The target is the bacterial flavoprotein WrbA, and the binder is a small helical protein of 71 residues.

Target sequence: MKHLLIVYHTQSGNTGRLAAAVEAGARAAEGVELRCLRAFDAGVDDLAWCEALLLGTPENFGYMSGALKDFFDRTYYPLEGQLTGLPYAIFISAGNDGTNAVREIERIATGYGWRAVAPAHIARGEIQPADLEACEALGAAMAEGLAMGIF

Starting binder sequence: QFSARSERKVKEILKILYDFLISNSGSSDQVASLNAVYQRGRRALRSANADDRREALRRIVRELLDVFRSQ

Computed backbone of the complex, before any changes:
């Protein structure tokens, strides 16, 4: 049984809708145990448990949410050096950009030694059906790739 | 019942996994072999019934992985 972790923050509900789509996609795969947690509820034990990671946040003021940053602040040093090669991907809810939130998450992920497995999905403005479809595919691809040994 | 029944959705999943393997390939021969499997896989997903698409996807992905590992 492979372990997949989804960690996200949501304020207005937009990122929560993306996370629900990611979770639905991931649950369609066989051979994967899933944890889907708000960033404030996730910690060292969850991150140490997982074999692949999906991260979600709104872009607030050109950065990731404070909640997701808090998750990184609490988990980095306790697990430093232990998660090299962890496959991950990102989903963002943004107004008109989102690229800086991605960049800052990727900077932290580089410090951890994680491996990006797909481009981040950035939903800009109102959540569209195509955003939900992309997030479902991202979740399913992560879960299937993990279960089948691609990652 | 998520994307496993939709041709478009399973093709999107296949593309994500294929792109990952391509980005981690070490040779032009490996890339060419992965591309051939990918193109055949897309056709197979188009031909598959909705109920068979998950199994078809997993079979194609396994074939990609076999090519990737064979160097």
């Amino acid at each position: 049984m492979k372990h997949l972790l989804i960690v996200y923050h949501t304020q207005s509900g937009n990122t929560g809708r993306l996370a629900a789509a990611v979770e639905a996609g991931a649950r369609a795969a066989e051979g994967v145990e899933l944890r889907c947690l708000r960033a404030f509820d996730a910690g060292v034990d969850d991150l140490a448990w997982c074999e692949a990671l999906l991260l979600g946040t709104p872009e607030n003021f050109g950065y990731m949410s404070g909640a997701l940053k808090d998750f990184f602040d609490r988990t980095y040093y306790p697990l430093e050096g232990q998660l090299t090669g962890l496959p991950y991907a990102i989903f963002i809810s943004a107004g008109n950009d989102g690229t800086n939130a991605v960049r800052e998450i990727e900077r932290i992920a580089t410090g951890y030694g994680w491996r990006a497995v797909a481009p981040a999905h950035i939903a800009r403005g109102e959540i569209q059906p195509a955003d939900l479809e992309a997030c479902e595919a991202l979740g399913a691809a992560m879960a299937e790739g993990l279960a089948m040994g691609i990652f | 019942q998520f994307s496993a029944r939709s041709e478009r959705k399973v093709k999107e999943i296949l593309k994500i996994l294929y792109d990952f393997l391509i980005s981690n390939s070490g040779s032009s021969d490996q890339v060419a072999s992965l591309n051939a499997v990918y193109q055949r896989g897309r056709r197979a997903l188009r031909s598959a019934n909705a109920d068979d698409r998950r199994e078809a996807l997993r079979r194609i992905v396994r074939e990609l992985l076999d090519v990737f590992r064979s160097q």

Every structure and every binding outcome here is a computed estimate, not a measurement, and only experiments could confirm it.

## Trial 1: Leu17Thr/Val61Leu

If we introduce Leu17Thr on the binder's first helix and Val61Leu on its third, should we expect the binder to improve? No, expect a steep decline; the starting design remains the incumbent.

In the incumbent, binder Leu17 packs against target Ala141, Ile150 and Phe151. Thr17 keeps only a marginal touch on Ala141. Leu61 still reaches target Ile150 but loses Met148, and the whole pose shifts, costing binder Phe2 some contacts too. A likely reason is that threonine is too small and too polar to fill leucine's place in this greasy patch, though the two mutations are not separated here.

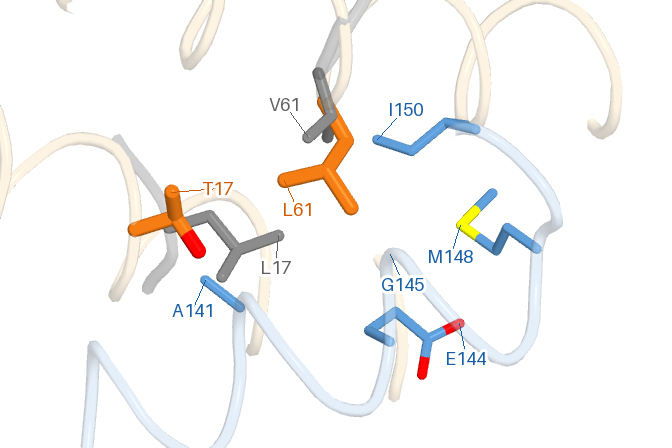
Close-up of Leu17Thr/Val61Leu near target residues Ala141, Glu144, Gly145, Met148 and Ile150, with the old side chains gray, the new ones orange, the target blue, and the old binder laid onto the new pose. These views use one predicted model apiece and draw its polar contacts as dashes; the text counts only contacts that most of the models share.

## Trial 2: Glu12Arg/Val61Leu

Claim: the candidate with Glu12Arg, on the first helix, and Val61Leu, on the third, is a better binder than the incumbent. Agree or disagree? Agree; it is predicted to bind better, and it becomes the new incumbent.

Binder Glu12 touches only target Ala137, while Arg12 lies across both Ala134 and Ala137. This time Leu61 keeps both of valine's contacts, target Met148 and Ile150. Binder Leu17 also gains target Gly145, while Phe2 loses Gly25. Removing an acidic side chain probably helps, because this stretch of the target carries glutamates of its own. How much each mutation contributes remains open.

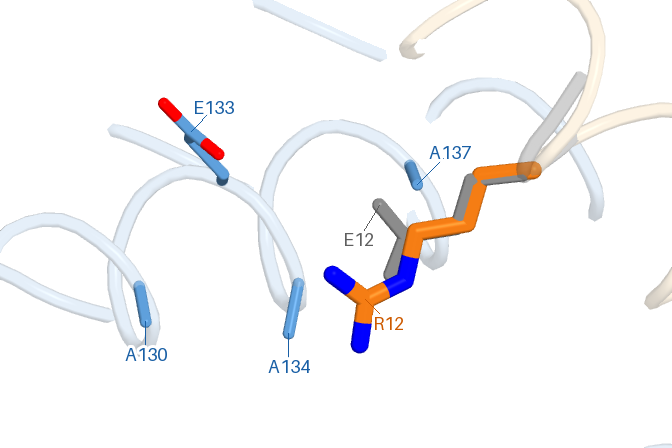
Close-up of Glu12Arg near target residues Ala130, Glu133, Ala134 and Ala137.

## Trial 3: Ile13Thr/Asp19Glu/Gln39Arg

Is binding better after Ile13Thr and Asp19Glu on the first helix and Gln39Arg on the second, or not? Not: it is predicted to be far worse, and the incumbent stays.

Binder Ile13 packs on target Ala140 and Ala141; Thr13 holds on to Ala140 alone. Residues 19 and 39 have no steady contact with the target before or after. The candidate also settles into a different pose, so the loss may reflect the whole arrangement more than any one side chain.

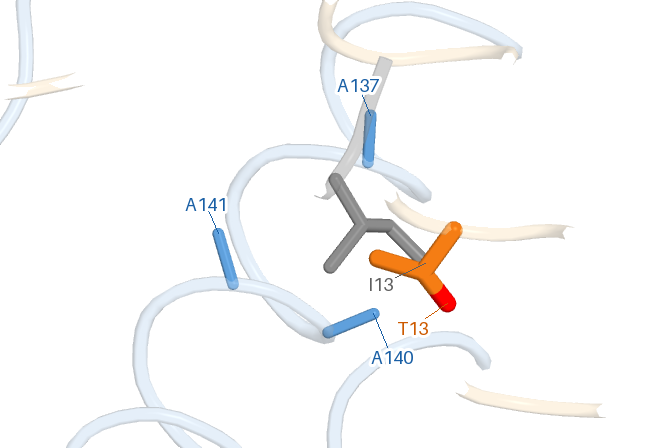
Close-up of Ile13Thr near target residues Ala137, Ala140 and Ala141.

## Trial 4: Ile13Thr/Val31Ala

Ile13Thr returns, now with Val31Ala on the second helix. Is this candidate better, worse, or the same as the incumbent for binding the target? Much worse, by prediction, so the incumbent is kept.

Again Thr13 keeps target Ala140 and loses Ala141, and again the pose differs. Binder residue 31 makes no steady contact in either version. Trimming valine to alanine could still disturb packing inside the binder, but the contacts cannot show whether it does.

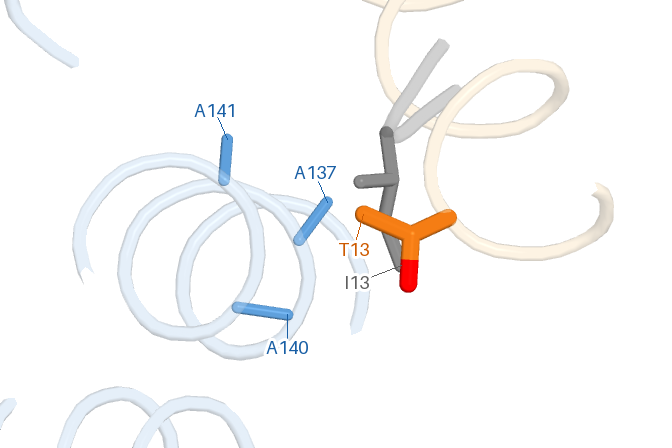
Close-up of Ile13Thr near target residues Ala137, Ala140 and Ala141.

## Trial 5: Lys9Ile/Ile13Thr/Phe20His

Do Lys9Ile, Ile13Thr and Phe20His, all on the first helix, represent an improvement in binding to the target? No, a large predicted regression, and the incumbent is unchanged.

Binder Lys9 forms a salt bridge with target Glu136; Ile9 can only pack against that residue. Thr13 touches Ala137 and Ala141, and its side chain hydrogen-bonds to the backbone of Ala137. The biggest change is at position 20. Phe20 packs on target Arg115, Val117, Ile150 and Phe151, whereas His20 ends up against Pro119 in a different pose. With three mutations made together, none can be singled out.

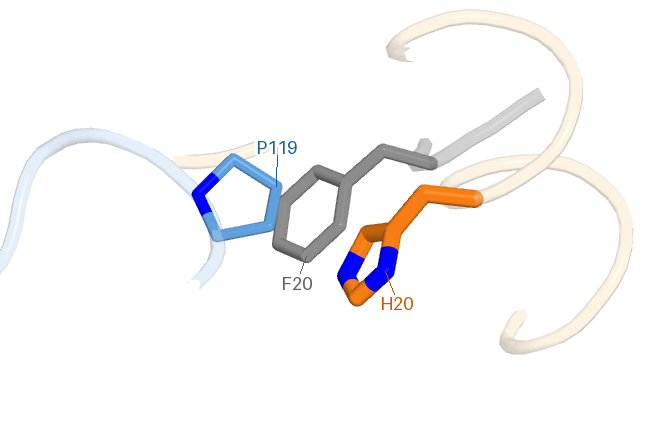
Close-up of Phe20His near target residue Pro119, with the old binder laid onto the new pose.

## Trial 6: Ile13Thr/Phe20His

True or false: with Lys9 left in place, the Ile13Thr/Phe20His candidate would outperform the incumbent in binding the target? False; it is expected to fall far short, and the incumbent holds.

Thr13 packs on target Ala137 and Ala140. His20 again leaves the pocket that Phe20 fills, packing on Pro119 and hydrogen-bonding through its side chain to the backbone of Ala120. The pose is different once more. So this pair is predicted to fail even without the change at position 9.

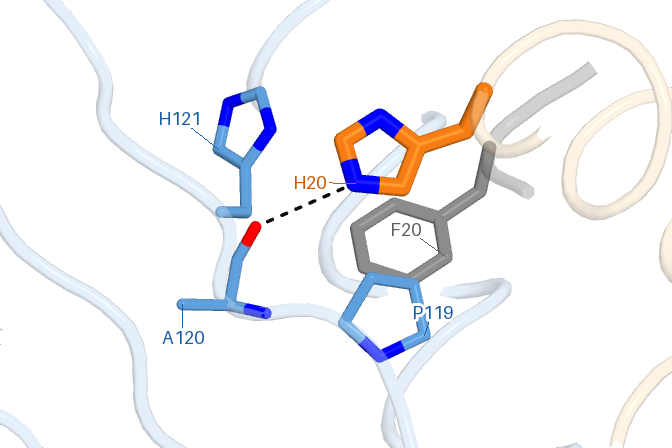
Close-up of Phe20His near target residues Pro119, Ala120 and His121, with the old binder laid onto the new pose.

## Trial 7: Lys9Ile/Asp19Glu

If we introduce Lys9Ile and Asp19Glu, both on the first helix, should we expect the binder to improve? No, expect a marked decline, with the incumbent carried on.

In the incumbent, binder Lys9 has its salt bridge with target Glu136, and Asp19 has no steady contact. The prediction does not settle on a trustworthy placement for this candidate, so its new contacts cannot be read. Losing the charge pairing at position 9 is one possible factor, but no more than that.

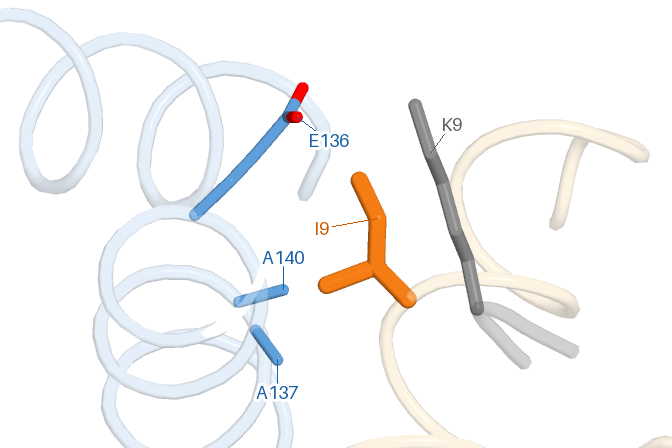
Close-up of Lys9Ile near target residues Glu136, Ala137 and Ala140.

## Trial 8: Arg54Tyr/Leu61Asn/Arg69Met

Claim: the candidate with Arg54Tyr, Leu61Asn and Arg69Met, all on the third helix, beats the incumbent. Agree or disagree? Disagree; it is predicted to bind far worse, and the incumbent stays.

Each position has a job in the incumbent. Binder Arg54 hydrogen-bonds to the backbone of target Ala28 and pairs with Glu144, Leu61 packs on Met148 and Ile150, and Arg69 hydrogen-bonds to the backbone of Gly149. No reliable placement emerges for the candidate. A plausible reading is that polar asparagine suits the oily surface at Met148 and Ile150 poorly, but the three losses come as one.

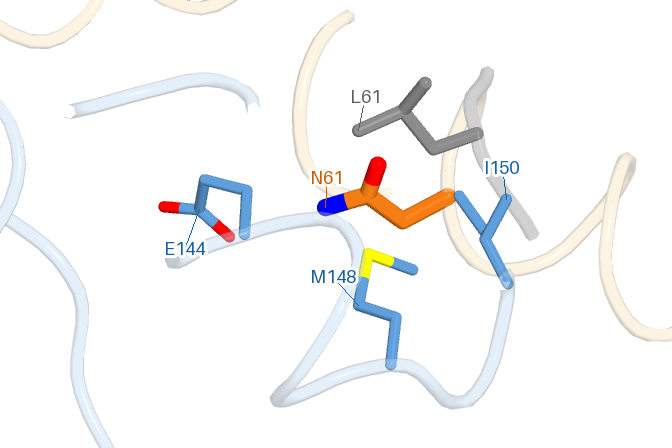
Close-up of Leu61Asn near target residues Glu144, Met148 and Ile150, with the variant laid onto the earlier design's pose.

## Trial 9: Ala4Glu/Lys9Ile/Ile13Thr

Is binding better after Ala4Glu, Lys9Ile and Ile13Thr, all on the first helix, or not? Better, yes, by prediction, and this candidate becomes the new incumbent.

Here Thr13 keeps both of isoleucine's contacts, target Ala140 and Ala141. Ile9 gives up the salt bridge with Glu136 but packs along Glu133, Glu136 and Ala137. Binder Arg5 now packs on Glu133 and forms a salt bridge with Glu136, which may make up for the lost lysine. Glu4 has no steady contact with the target. Lys9Ile and Ile13Thr both appear in earlier candidates that fare badly, so their value seems to depend on the company they keep.

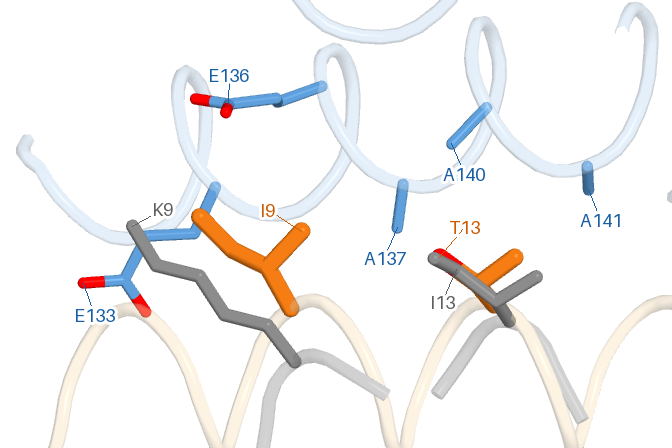
Close-up of Lys9Ile/Ile13Thr near target residues Glu133, Glu136, Ala137, Ala140 and Ala141.

## Trial 10: Phe20His/Asp51Arg

Phe20His comes back, joined by Asp51Arg on the third helix. Is this candidate better, worse, or the same as the incumbent for binding the target? About the same, by prediction, so the incumbent is kept.

His20 now stays in place, packing on target Val117 and Phe151 but losing Arg115 and Ile150. Residue 51 makes no steady contact either way. Histidine is smaller than phenylalanine but still aromatic, which may be enough when the pose holds.

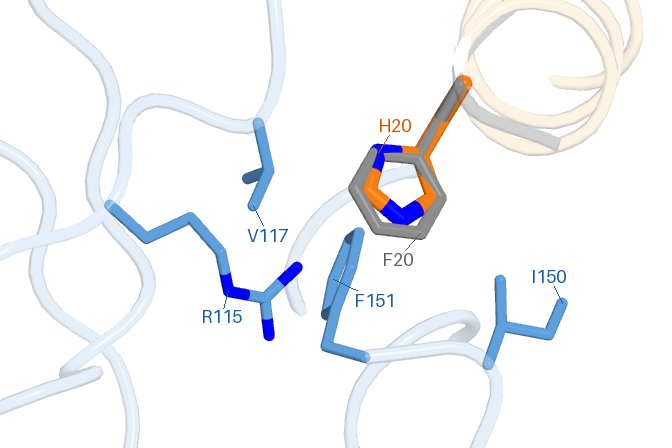
Close-up of Phe20His near target residues Arg115, Val117, Ile150 and Phe151.

## Trial 11: Tyr18Phe/Phe20His/Glu55Thr

Do Tyr18Phe and Phe20His on the first helix, with Glu55Thr on the third, represent an improvement in binding to the target? No; predicted binding is neither clearly better nor worse, and the incumbent remains.

His20 again packs on target Val117 and Phe151, and its side chain hydrogen-bonds to the backbone of Val117. That polar contact may help offset the lost packing. Positions 18 and 55 touch nothing steadily before or after.

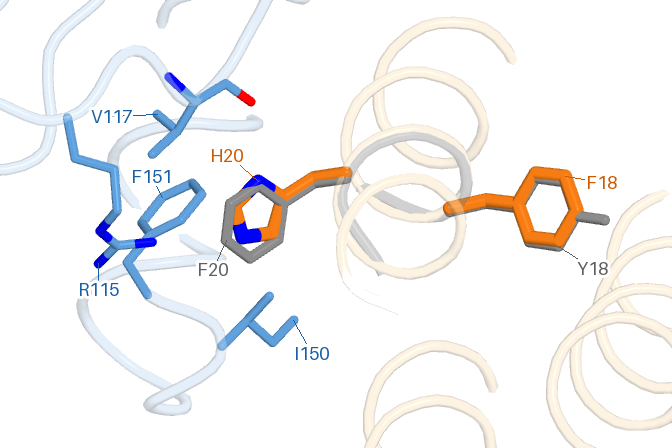
Close-up of Tyr18Phe/Phe20His near target residues Arg115, Val117, Ile150 and Phe151.

## Trial 12: Phe20His/Asp29Gly/Asn35Arg

True or false: adding Asp29Gly and Asn35Arg, both on the second helix, to Phe20His gives a candidate that would outperform the incumbent? False; it is expected to do far worse, and the incumbent stays.

His20 is back against target Pro119, in a different pose. Residues 29 and 35 never contact the target steadily. Glycine is flexible and tends to loosen helices, so Asp29Gly may unsettle the binder itself, though the contacts cannot confirm it.

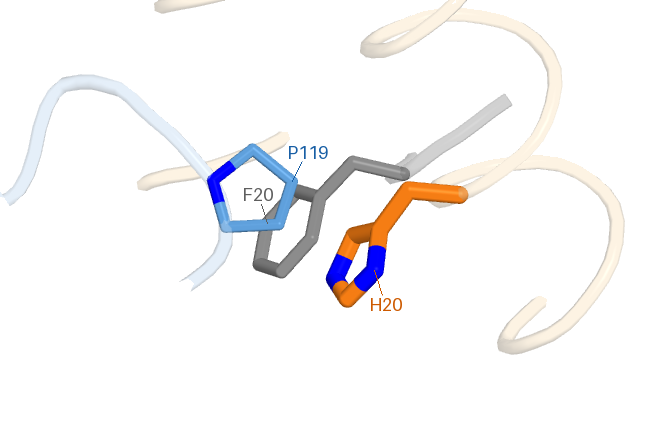
Close-up of Phe20His near target residue Pro119, with the old binder laid onto the new pose.

## Trial 13: Arg5Lys/Leu17Tyr/Leu61Asn

If we introduce Arg5Lys and Leu17Tyr on the first helix and Leu61Asn on the third, should we expect the binder to improve? No, expect a large drop; the incumbent is retained.

Lys5 still packs on target Glu133 but loses the salt bridges with Glu133 and Glu136. Tyr17 keeps Gly145 and Ile150 while losing Ala141 and Phe151, and Asn61 keeps Met148 but loses Ile150. Binder Arg58 and Arg69 also lose their polar contacts, with Glu144 and the backbone of Gly149. The damage is spread too widely to pin on one mutation.

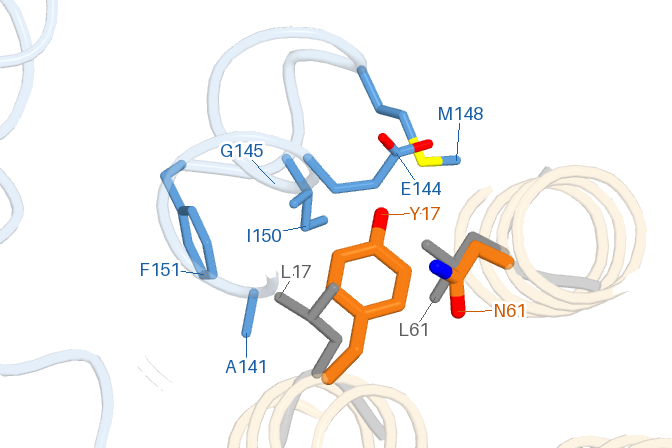
Close-up of Leu17Tyr/Leu61Asn near target residues Ala141, Glu144, Gly145, Met148, Ile150 and Phe151.

## Trial 14: Ile16Met/Leu21Glu/Arg69Lys

Claim: Ile16Met and Leu21Glu on the first helix, plus Arg69Lys on the third, make a better binder than the incumbent. Agree or disagree? Disagree; the candidate is predicted to be far worse, and the incumbent stands.

In the incumbent, binder Ile16 packs on target Ala137 and Ala141, Leu21 packs on Ile150, and Arg69 hydrogen-bonds to the backbone of Gly149. The candidate has no dependable predicted placement. Putting a charged glutamate where leucine meets Ile150 is a likely contributor, but the trial does not isolate it.

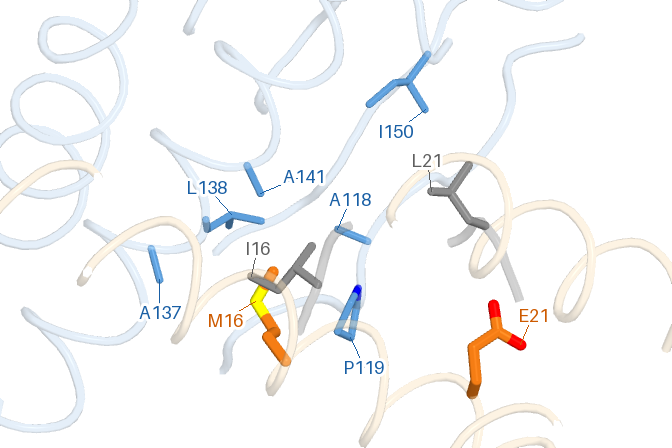
Close-up of Ile16Met/Leu21Glu near target residues Ala118, Pro119, Ala137, Leu138, Ala141 and Ile150.

## Trial 15: Arg5Asp/Leu21Trp/Arg62Tyr

Is binding better after Arg5Asp and Leu21Trp on the first helix and Arg62Tyr on the third, or not? Not; it is predicted to be much worse, and the incumbent is unchanged.

Trp21 still packs on target Ile150, and Tyr62 still packs on Met148. Position 5 is different: Arg5 forms salt bridges with target Glu133 and Glu136, while Asp5 sits close to Glu133 with the same negative charge. Repulsion there probably hurts, although contacts from binder Leu17, Arg58 and Leu65 are lost as well.

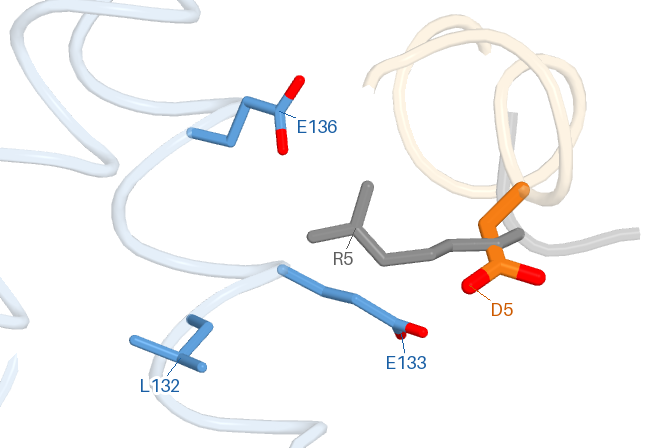
Close-up of Arg5Asp near target residues Leu132, Glu133 and Glu136.

## Trial 16: Phe20Leu/Leu61Phe/Arg69Lys

Is the candidate with Phe20Leu on the first helix and Leu61Phe and Arg69Lys on the third better, worse, or the same as the incumbent for binding the target? Far worse, by prediction, so the incumbent continues.

Leu20 keeps target Val117 and Phe151, the same pair His20 keeps in candidates that hold level, so that change alone does not explain the fall. Phe61 has only slight contact with Glu144 and Met148, and Lys69 loses the hydrogen bond to the backbone of Gly149. Phenylalanine may be too bulky for leucine's spot at position 61.

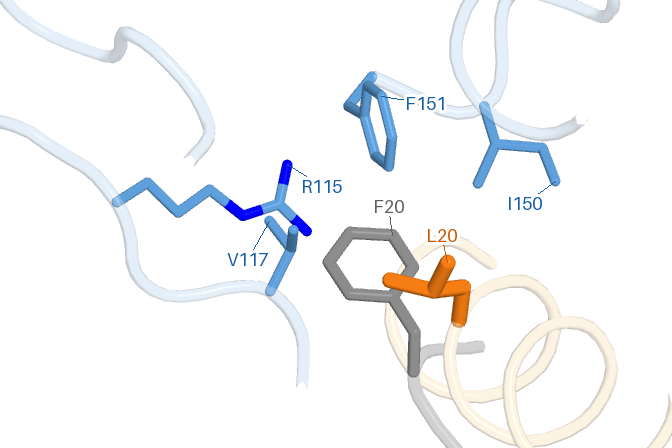
Close-up of Phe20Leu near target residues Arg115, Val117, Ile150 and Phe151.

## Trial 17: Ile22Ala/Gly26Lys/Ser33Glu

Do Ile22Ala at the end of the first helix, Gly26Lys in the loop after it and Ser33Glu on the second helix represent an improvement in binding to the target? No; predicted binding is about level, and the incumbent stays.

None of the three positions has a steady contact with the target, before or after. Changes this far from the interface plausibly leave it alone.

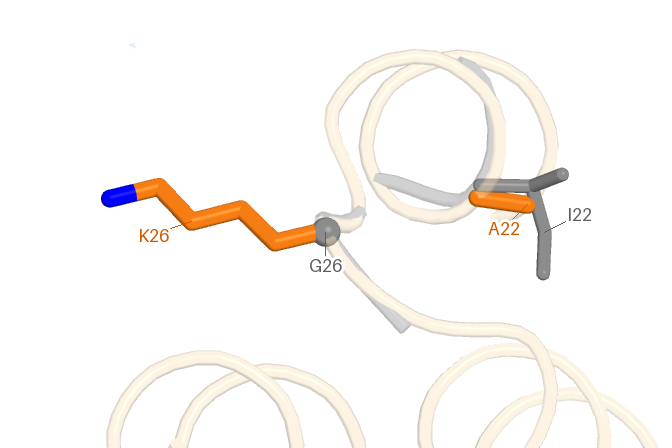
Close-up of Ile22Ala/Gly26Lys, with no target residue close enough to be drawn.

## Trial 18: Glu7Leu/Phe20His/Arg54Met

True or false: the candidate with Glu7Leu and Phe20His on the first helix and Arg54Met on the third would outperform the incumbent? False; the two are predicted to tie, and the incumbent is kept.

His20 packs on target Val117 and Phe151, as in the other level candidates. Arg54 has only faint contact with Ala28, Ala140 and Glu144 in this incumbent, and Met54 has little more than a graze on Ala28 and Glu144. With so little at stake there, a small effect is unsurprising. Residue 7 makes no steady contact.

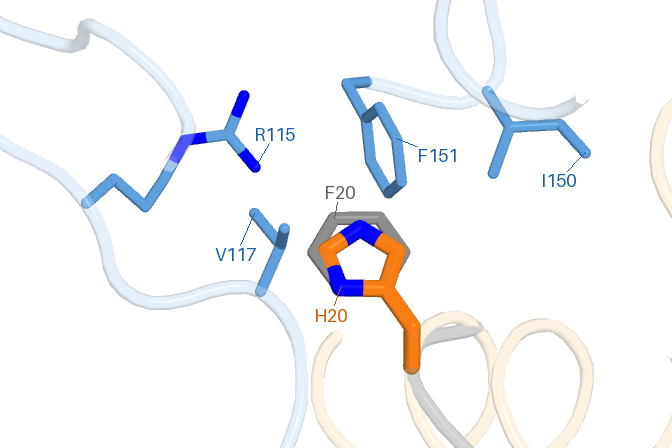
Close-up of Phe20His near target residues Arg115, Val117, Ile150 and Phe151.

## Trial 19: Arg12Gln/Ser23Ala/Ser25Ala

If we introduce Arg12Gln and Ser23Ala on the first helix and Ser25Ala in the loop beyond it, should we expect the binder to improve? No, expect no meaningful change; the incumbent stays.

Gln12 keeps target Ala137 and loses Ala134, while binder Arg58 gains packing on Met148. Residues 23 and 25 have no steady contact. Glutamine, like arginine, avoids a negative charge near the target's glutamates, which may be what matters most at position 12.

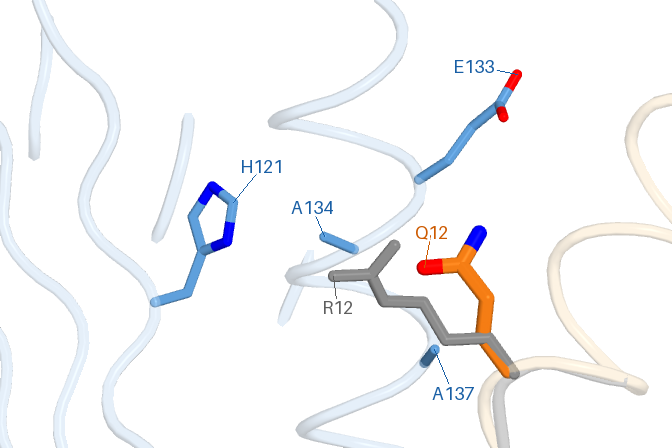
Close-up of Arg12Gln near target residues His121, Glu133, Ala134 and Ala137.

## The best design

The overall best is the candidate from Trial 9, predicted to bind better than the starting design. It carries Ala4Glu/Lys9Ile/Glu12Arg/Ile13Thr/Val61Leu.

Final binder sequence: QFSERSERIVKRTLKILYDFLISNSGSSDQVASLNAVYQRGRRALRSANADDRREALRRILRELLDVFRSQ

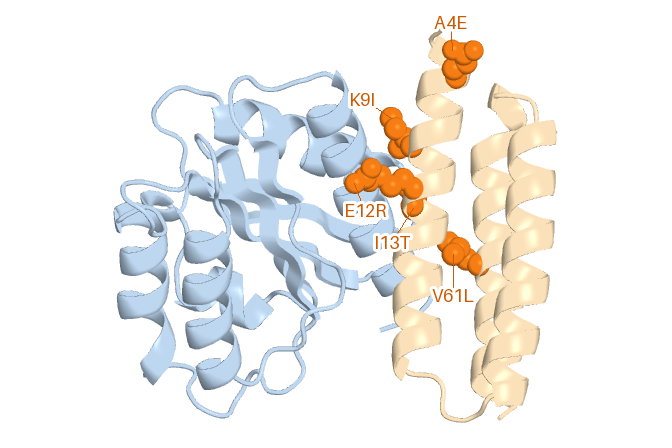
The whole final complex, with the target pale blue, the binder pale orange, and the side chains that differ from the start shown as orange spheres.

## What this target wants from a binder

The predictions favor a first helix with an oily face, supported by the third helix. Binder Ile16, Leu17, Phe20 and Leu21 cover target Ala137, Ala141, Val117, Ile150 and Phe151, while Leu61 and Leu65 meet Met148 and Ile150. Leucine looks best kept at 17 and 61: every candidate that replaces it there is predicted to do far worse, though always alongside other mutations. Position 20 is more forgiving, since histidine can hold level when the pose survives.

Around that core, the target's Glu133, Glu136 and Glu144 favor basic partners, here Arg5, Arg8 and Arg58. An acidic residue at position 5 looks risky, and at position 12 both arginine and glutamine are acceptable. Arg69 is worth keeping for its hydrogen bond to the backbone of Gly149, although its replacements are never tested alone.

Positions 9 and 13 call for caution: isoleucine and threonine succeed there together with Glu4, but fare badly in other combinations. Positions that never touch the target offer little to gain, and some changes there accompany a lost pose.